# Antibody loop swaps against a Peptoniphilus DUF4406 protein

The target was a DUF4406 domain-containing protein from Peptoniphilus.

Target sequence: MHKWIESELFNFILNYYEKTKKLPKVFLSGAITERITTYKKYFREAEQLFEEIGVEVYNPSEIDVKTPWDDAMEKTISELSSCDFMYILKNWENSKGVKIEIDKAKELNIPVFCQ

Starting antibody Fv, each chain numbered sequentially: VH: QVQLVQSGAEVKKPGSSVKVSCKASGGSINDFRLSWVRQAPGQGLEWMGWIIAIQGITNYAQKFQGRVIITADESSNTAYMELNSLKSEDTAVYYCAKSPESDDLFRLFVSTGAFDIWGQGTMVTVSS VL: DIVLTQTPLSLPVSLGDQASISCRSSQSLKPRRANRRRHWYLQKPGQSPKLLIYKVSNRASGVPDRFSGSGSGTDFTLKISRVEAEDLGVYFCSQREHPFSQTFGAGTKLELK

In silico complex, binder last:
């Protein structure tokens, strides 16, 4: 377990709560594979962890896989602006969608944490 | 099984401070989240805050923010609660209580809020 | 913050009676969170509170099976199928909304009539 990464995420959540008295909202980001059940499972597992904390989750894996790529990206980028941080699932490095989302998060000054 | 043994009763004047200790045995204070809960005479339970000693992270209930300091000393396996600027309304039994042990930092942070082991309580009386 | 409303505040019983204590939260939680964050404690006279039921329905170690817990929506309930003398005391419900908050109900005194 990467204690350093978990400590940064938990400190962010704690500091956010101390400042606002609200829990932050997370945008989940990750590669969507050709295996429909595999990618939804990983997003769902991460969603459950954040729900245990009480952090509100935007889970883009619920977008229909048949949705045209440009339409899916427009929707996810729009939802990102309503989130307080991004959490990137493992094995994302070859995903165009994740890279676009990282660039948008930088533009919006939204903190990014990796699994 | 972990046991929590607290320091003895104290009588304090208004405006002073009290520091109550909670010594763990049968396990390390680094392996669980420890909370402080008080109970005024004839009243219910009131959560004050917690510490995750291994990370040095504390959180305090809003009512006590600025007056309470929760600390831990790993070498003595002891947690402390200090309450400042005491008033007569602070007369209560003060309990330390632990959440279930874990070596997983995520589980320590999330905690279900169950307190599976409680100290015996420390009566603090604030009178003029 | 939230309020936990316990009912009744006093519950006089005879030994052998069935007893039921309710706790209602002012905050609605999703079922998964509700099931993981709602607990019951028993405080006998002169003693510290002791965990009785955790995560709505799980008995703590050493707790007899005459104790059961259930819950739905904003409400959760503790039942005792047959009250014994050792069950007398004050019962507290609790809820943890998130890692930075903990709330207790006001307590229900279970006592002999």

All structures and binding effects described here, however plausible, were computed rather than measured.

## Heavy F106V, F109M; light P99M, F100V

The first mutant replaced three phenylalanines and a proline across CDR-H3 and CDR-L3. Their contacts were unknown because the starting design, the initial baseline, could not be placed reliably on the target. Against that baseline, the predicted binding outcome was a loss. The mutant's placement was also uncertain. Removing three aromatic rings may have cost packing surface, and the swaps were dropped.

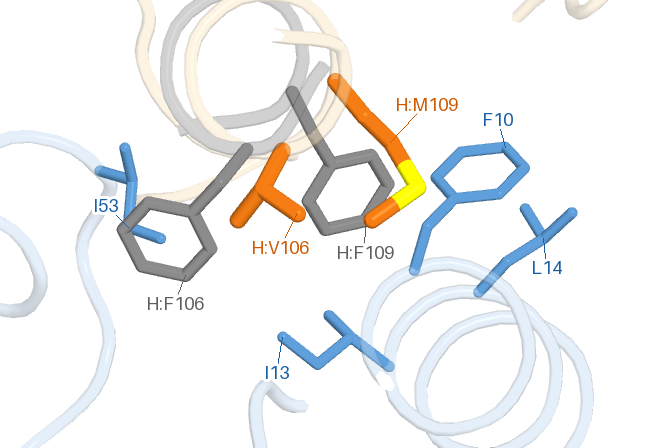
Heavy F106V and F109M, with the old binder laid onto the new pose, old side chains gray, new ones orange, and target Phe10, Ile13, Leu14 and Ile53 blue. Dashes in these pictures mark polar contacts in a single prediction; some don't hold up in repeat predictions, and the text doesn't count them.

## Heavy D104V; light R32K, H98L, P99Y

Heavy Asp104 and light His98 became hydrophobic, light Pro99 became aromatic, and light Arg32 in CDR-L1 kept its charge as lysine. None had known partners. These swaps were predicted to weaken binding and were discarded. No dependable pose emerged to explain why.

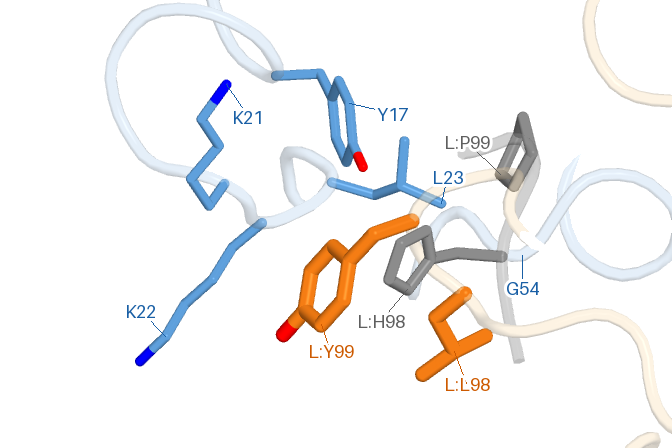
Light P99Y and H98L with target Tyr17, Lys21 and Leu23, the old binder overlaid on the new pose.

## Heavy D104S, R107N

Two oppositely charged CDR-H3 residues with undetermined contacts became neutral and polar. For this mutant, predicted affinity stayed about level with the baseline, which was retained. The pose remained unresolved, though the result suggested that this pair of charges contributed little overall.

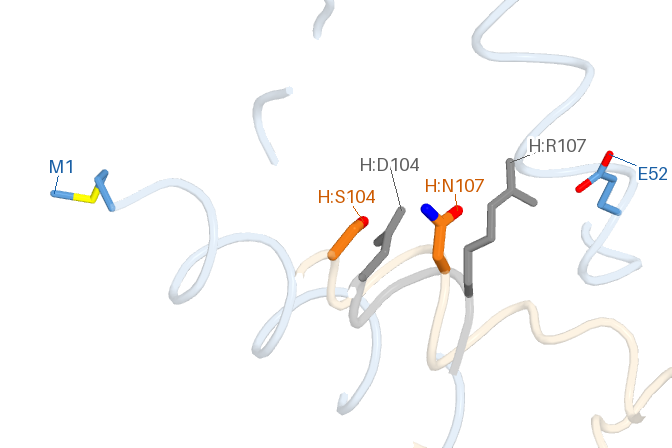
Heavy D104S and R107N with target Met1 and Glu52.

## Heavy F109W; light R32S, R33T, P99F

This mutant enlarged heavy Phe109 and light Pro99 and exchanged two CDR-L1 arginines for small hydroxyl residues. What the originals touched was unclear. Once the swaps were introduced, the antibody became a weaker predicted binder. Added bulk or lost charge could have been responsible, but the modelled complex was too uncertain to tell. The baseline stood.

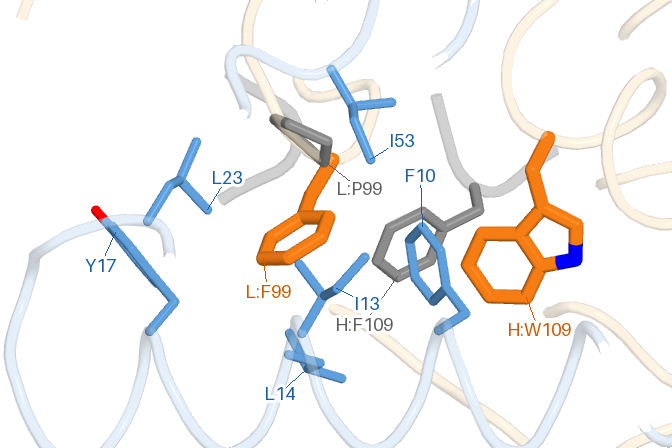
Light P99F and heavy F109W with target Phe10, Ile13, Tyr17 and Ile53.

## Light H98K, P99F

Neighboring CDR-L3 residues, neither with established contacts, became lysine and phenylalanine. With this pair, computed affinity fell, and neither swap was kept. There was still no trustworthy pose. Proline restricts the backbone, so replacing it may have disturbed the loop's shape.

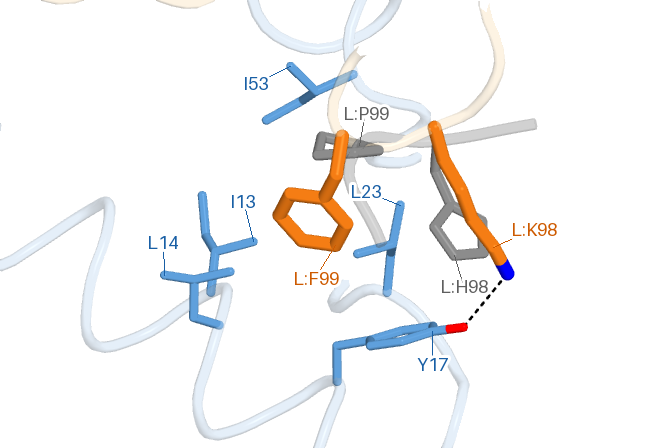
Light P99F and H98K with target Ile13, Tyr17, Leu23 and Ile53.

## Heavy F109Y; light R33E

Heavy Phe109 gained a hydroxyl, and the charge at light Arg33 was reversed. Their original partners were unknown. Compared with the baseline, the modelled outcome was a loss of binding strength. Without a credible placement, the contacts offered no explanation, and both swaps were set aside.

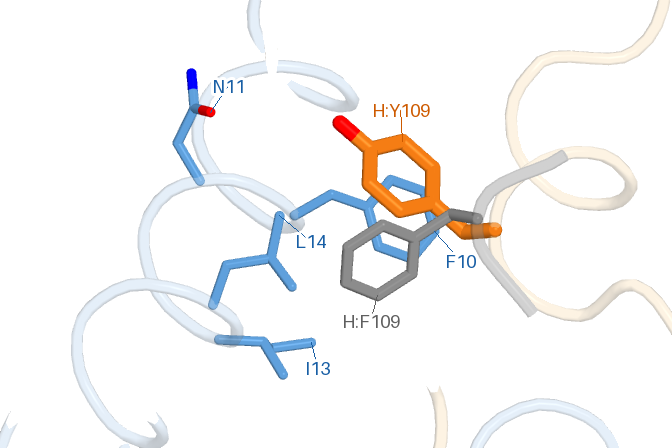
Heavy F109Y with target Phe10, Asn11, Ile13 and Leu14.

## Heavy D104E; light R33F

The acidic side chain of heavy Asp104 was lengthened, and light Arg33 became aromatic. Neither had assignable contacts. The pair left predicted binding roughly as it was, so the baseline did not change. The mutant's position stayed doubtful, but both sites appeared to tolerate some change.

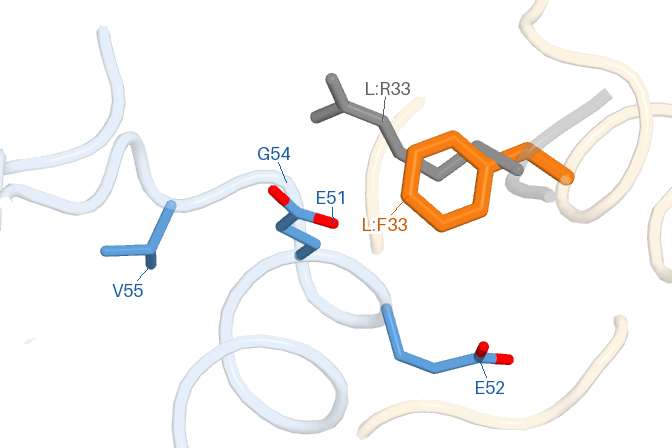
Light R33F with target Glu51, Glu52, Gly54 and Val55.

## Heavy L105M, F109D

In CDR-H3, whose contacts remained undefined, a leucine became the more flexible methionine and a phenylalanine became a short acid. This mutant's predicted affinity fell relative to the baseline, and it was dropped. Its pose was unreliable, although trading a hydrophobic ring for a charge was a plausible cause.

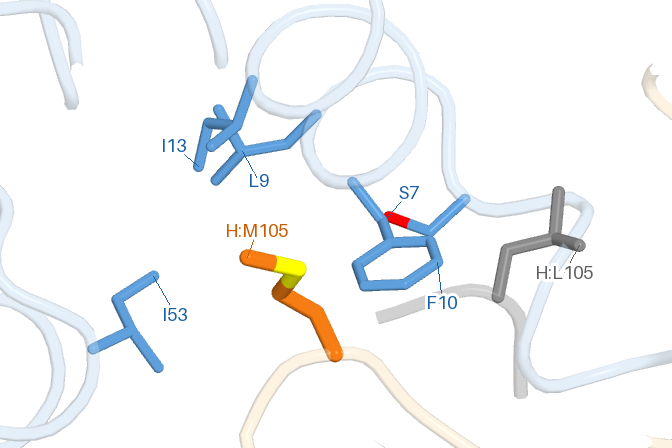
Heavy L105M with target Ser7, Leu9 and Phe10, the old binder overlaid on the new pose.

## Heavy F106R, F109K

Two CDR-H3 phenylalanines with no known partners became positively charged. With these swaps in place, the antibody was predicted to be a weaker binder, and the baseline was kept. No convincing pose appeared. If these positions were buried on binding, stripping water from their new charges would have been costly.

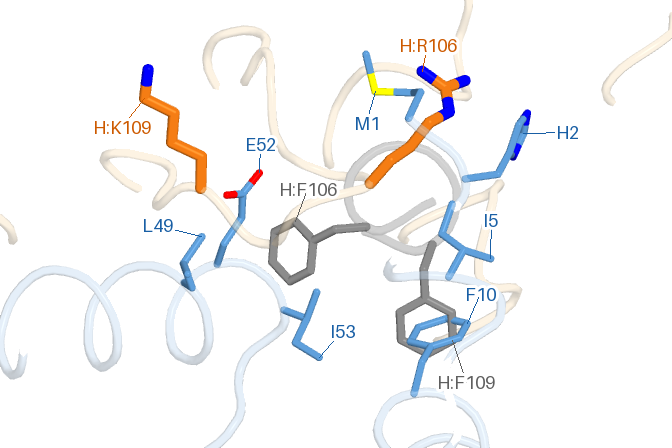
Heavy F106R and F109K with target Phe10, Leu49, Glu52 and Ile53.

## Heavy N59D; light R32H

Heavy Asn59 in CDR-H2 became acidic, and light Arg32 became a mostly neutral histidine. Their earlier contacts could not be assigned. With these changes, expected affinity fell, and the pair was discarded. The uncertain structure left the decline unexplained.

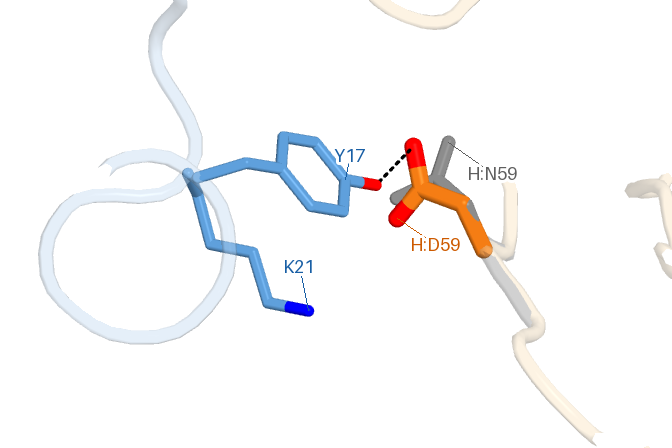
Heavy N59D with target Tyr17 and Lys21, the old binder overlaid on the new pose.

## Heavy F109Y; light H98A

Heavy Phe109 again became tyrosine, this time with light His98 trimmed to alanine. Neither original had a defined place on the target. The predicted binding outcome against the baseline was a loss, and the swaps were dropped. The pose was unresolved, but every mutant lacking heavy Phe109 had now fared worse, suggesting that its plain ring mattered.

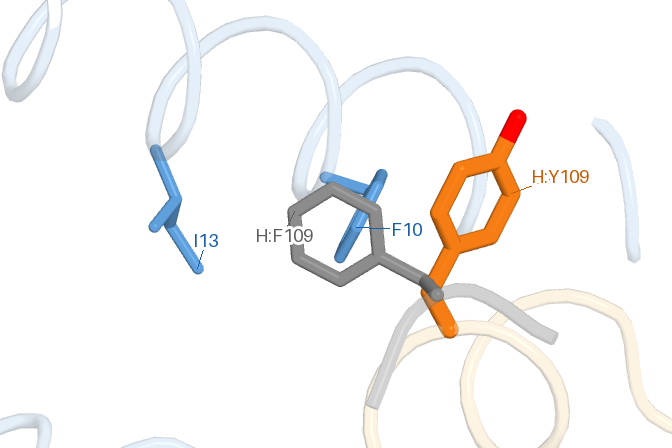
Heavy F109Y with target Phe10 and Ile13.

## Heavy Q55N, V110A

Heavy Gln55 in CDR-H2 and heavy Val110 in CDR-H3, both without known contacts, were shortened. These swaps greatly strengthened predicted binding, and the mutant became the baseline.

The antibody now adopted a credible pose. Heavy Asn55 hydrogen-bonded to target Ser7, and heavy Ala110 rested against target Ile53, both partners lying in helices. The shorter amide may have suited the serine hydroxyl, while alanine may have let CDR-H3 approach more closely. Neither swap was tested alone, so the credit could not be divided.

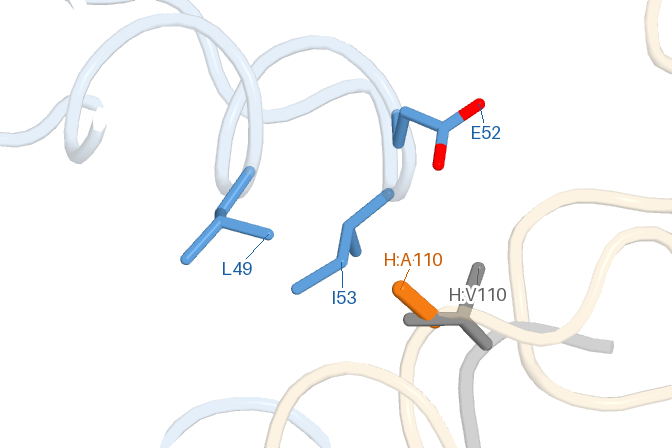
Heavy V110A with target Leu49, Glu52 and Ile53.

## Heavy L105P, F106W

Two adjacent CDR-H3 residues became proline and tryptophan. In the new baseline, heavy Leu105 lay against target Lys3 and Phe10, while heavy Phe106 contacted target Phe10, Leu49, Phe50 and Ile53. For this mutant, predicted affinity rose sharply, and both swaps were carried forward.

Heavy Pro105 met target Trp4, Glu6 and Phe10. Heavy Trp106 kept the old ring's partners and added target Glu6, Leu9 and Tyr87. In CDR-H2, heavy Ile52, Ile54 and Asn55 also settled against target Trp4. Meanwhile, heavy Arg107 lost contact with target Leu49, and light Arg36 lost its hydrogen bond to the backbone of target Glu51. The larger indole probably covered the hydrophobic patch more fully, and proline may have stiffened the loop in a useful shape, though their effects could not be separated.

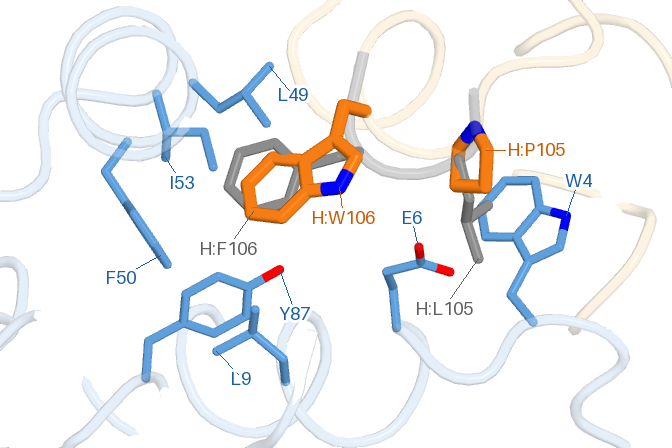
Heavy F106W and L105P with target Trp4, Glu6, Leu9, Leu49, Phe50, Ile53 and Tyr87.

## Heavy T58V, S99D, A114E; light H98N

This mutant removed a CDR-H2 hydroxyl, added two acids to CDR-H3 and put an amide in CDR-L3. Heavy Thr58 had only grazed target Leu14, heavy Ser99 and Ala114 had no persistent target contacts, and light His98 had leaned on target Leu23. Once the swaps were introduced, the antibody became a tighter predicted binder, and all four were kept.

Light Asn98 contacted target Tyr17 as well as Leu23. Heavy Val58 only brushed target Leu14 and Glu18, and neither new acid engaged the target steadily. Heavy Trp106 lost target Tyr87, heavy Phe109 lost target Leu14, and light Arg96 lost its hydrogen bond to the backbone of target Glu52. The smaller asparagine may have seated CDR-L3 better, but the contacts did not clearly explain the gain.

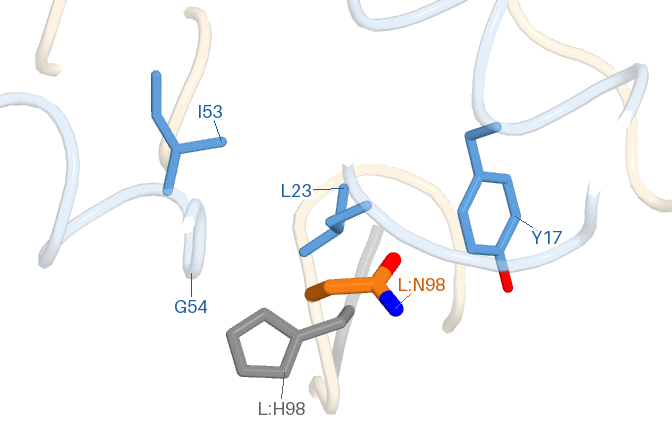
Light H98N with target Tyr17, Leu23, Ile53 and Gly54.

## Combined swaps: heavy Q55N, T58V, S99D, L105P, F106W, V110A, A114E; light H98N

This last mutant was the best overall, with a confidently modelled interface and far stronger predicted binding than the start.

Final sequence: VH: QVQLVQSGAEVKKPGSSVKVSCKASGGSINDFRLSWVRQAPGQGLEWMGWIIAINGIVNYAQKFQGRVIITADESSNTAYMELNSLKSEDTAVYYCAKDPESDDPWRLFASTGEFDIWGQGTMVTVSS VL: DIVLTQTPLSLPVSLGDQASISCRSSQSLKPRRANRRRHWYLQKPGQSPKLLIYKVSNRASGVPDRFSGSGSGTDFTLKISRVEAEDLGVYFCSQRENPFSQTFGAGTKLELK

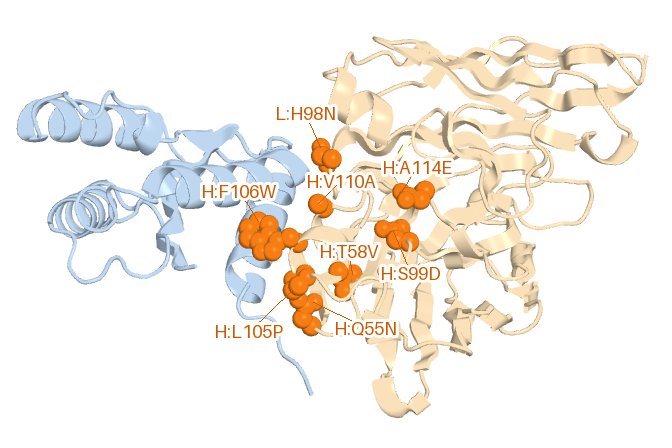
The whole final complex, with the target pale blue, the binder pale orange and side chains that differ from the start as orange spheres.

## What the target wanted from a binder

The predictions favored a hydrophobic CDR-H3 against the target's helices, centered on target Phe10 and Ile53. This meant a large aromatic at heavy 106 reaching target Leu9, Leu49 and Phe50, and phenylalanine at heavy 109 against target Phe10, Ile13 and Ile53. Compact residues flanked them: proline at heavy 105 and alanine at heavy 110.

Around this core, the favored design covered target Trp4 with heavy Ile52, Ile54 and Leu108, and offered target Ser7 a short amide at heavy 55. Light Asn98 and Phe100 met target Tyr17 and Leu23, while light Pro99 touched target Ile53. Arginines supplied a polar edge: light Arg36 formed a salt bridge with target Glu52, and light Arg33 and Arg37 hydrogen-bonded to the backbone of target Glu51 and Glu52, respectively.

The predictions disfavored mutants that replaced heavy Phe109, light Pro99 or light Arg32, or that put valine or arginine at heavy 106. Those warnings were tentative, since each came from grouped swaps on an uncertain pose. Overall, the predictions favored keeping the central rings uncharged and aromatic, their flanking residues compact, and positive side chains near target Glu52.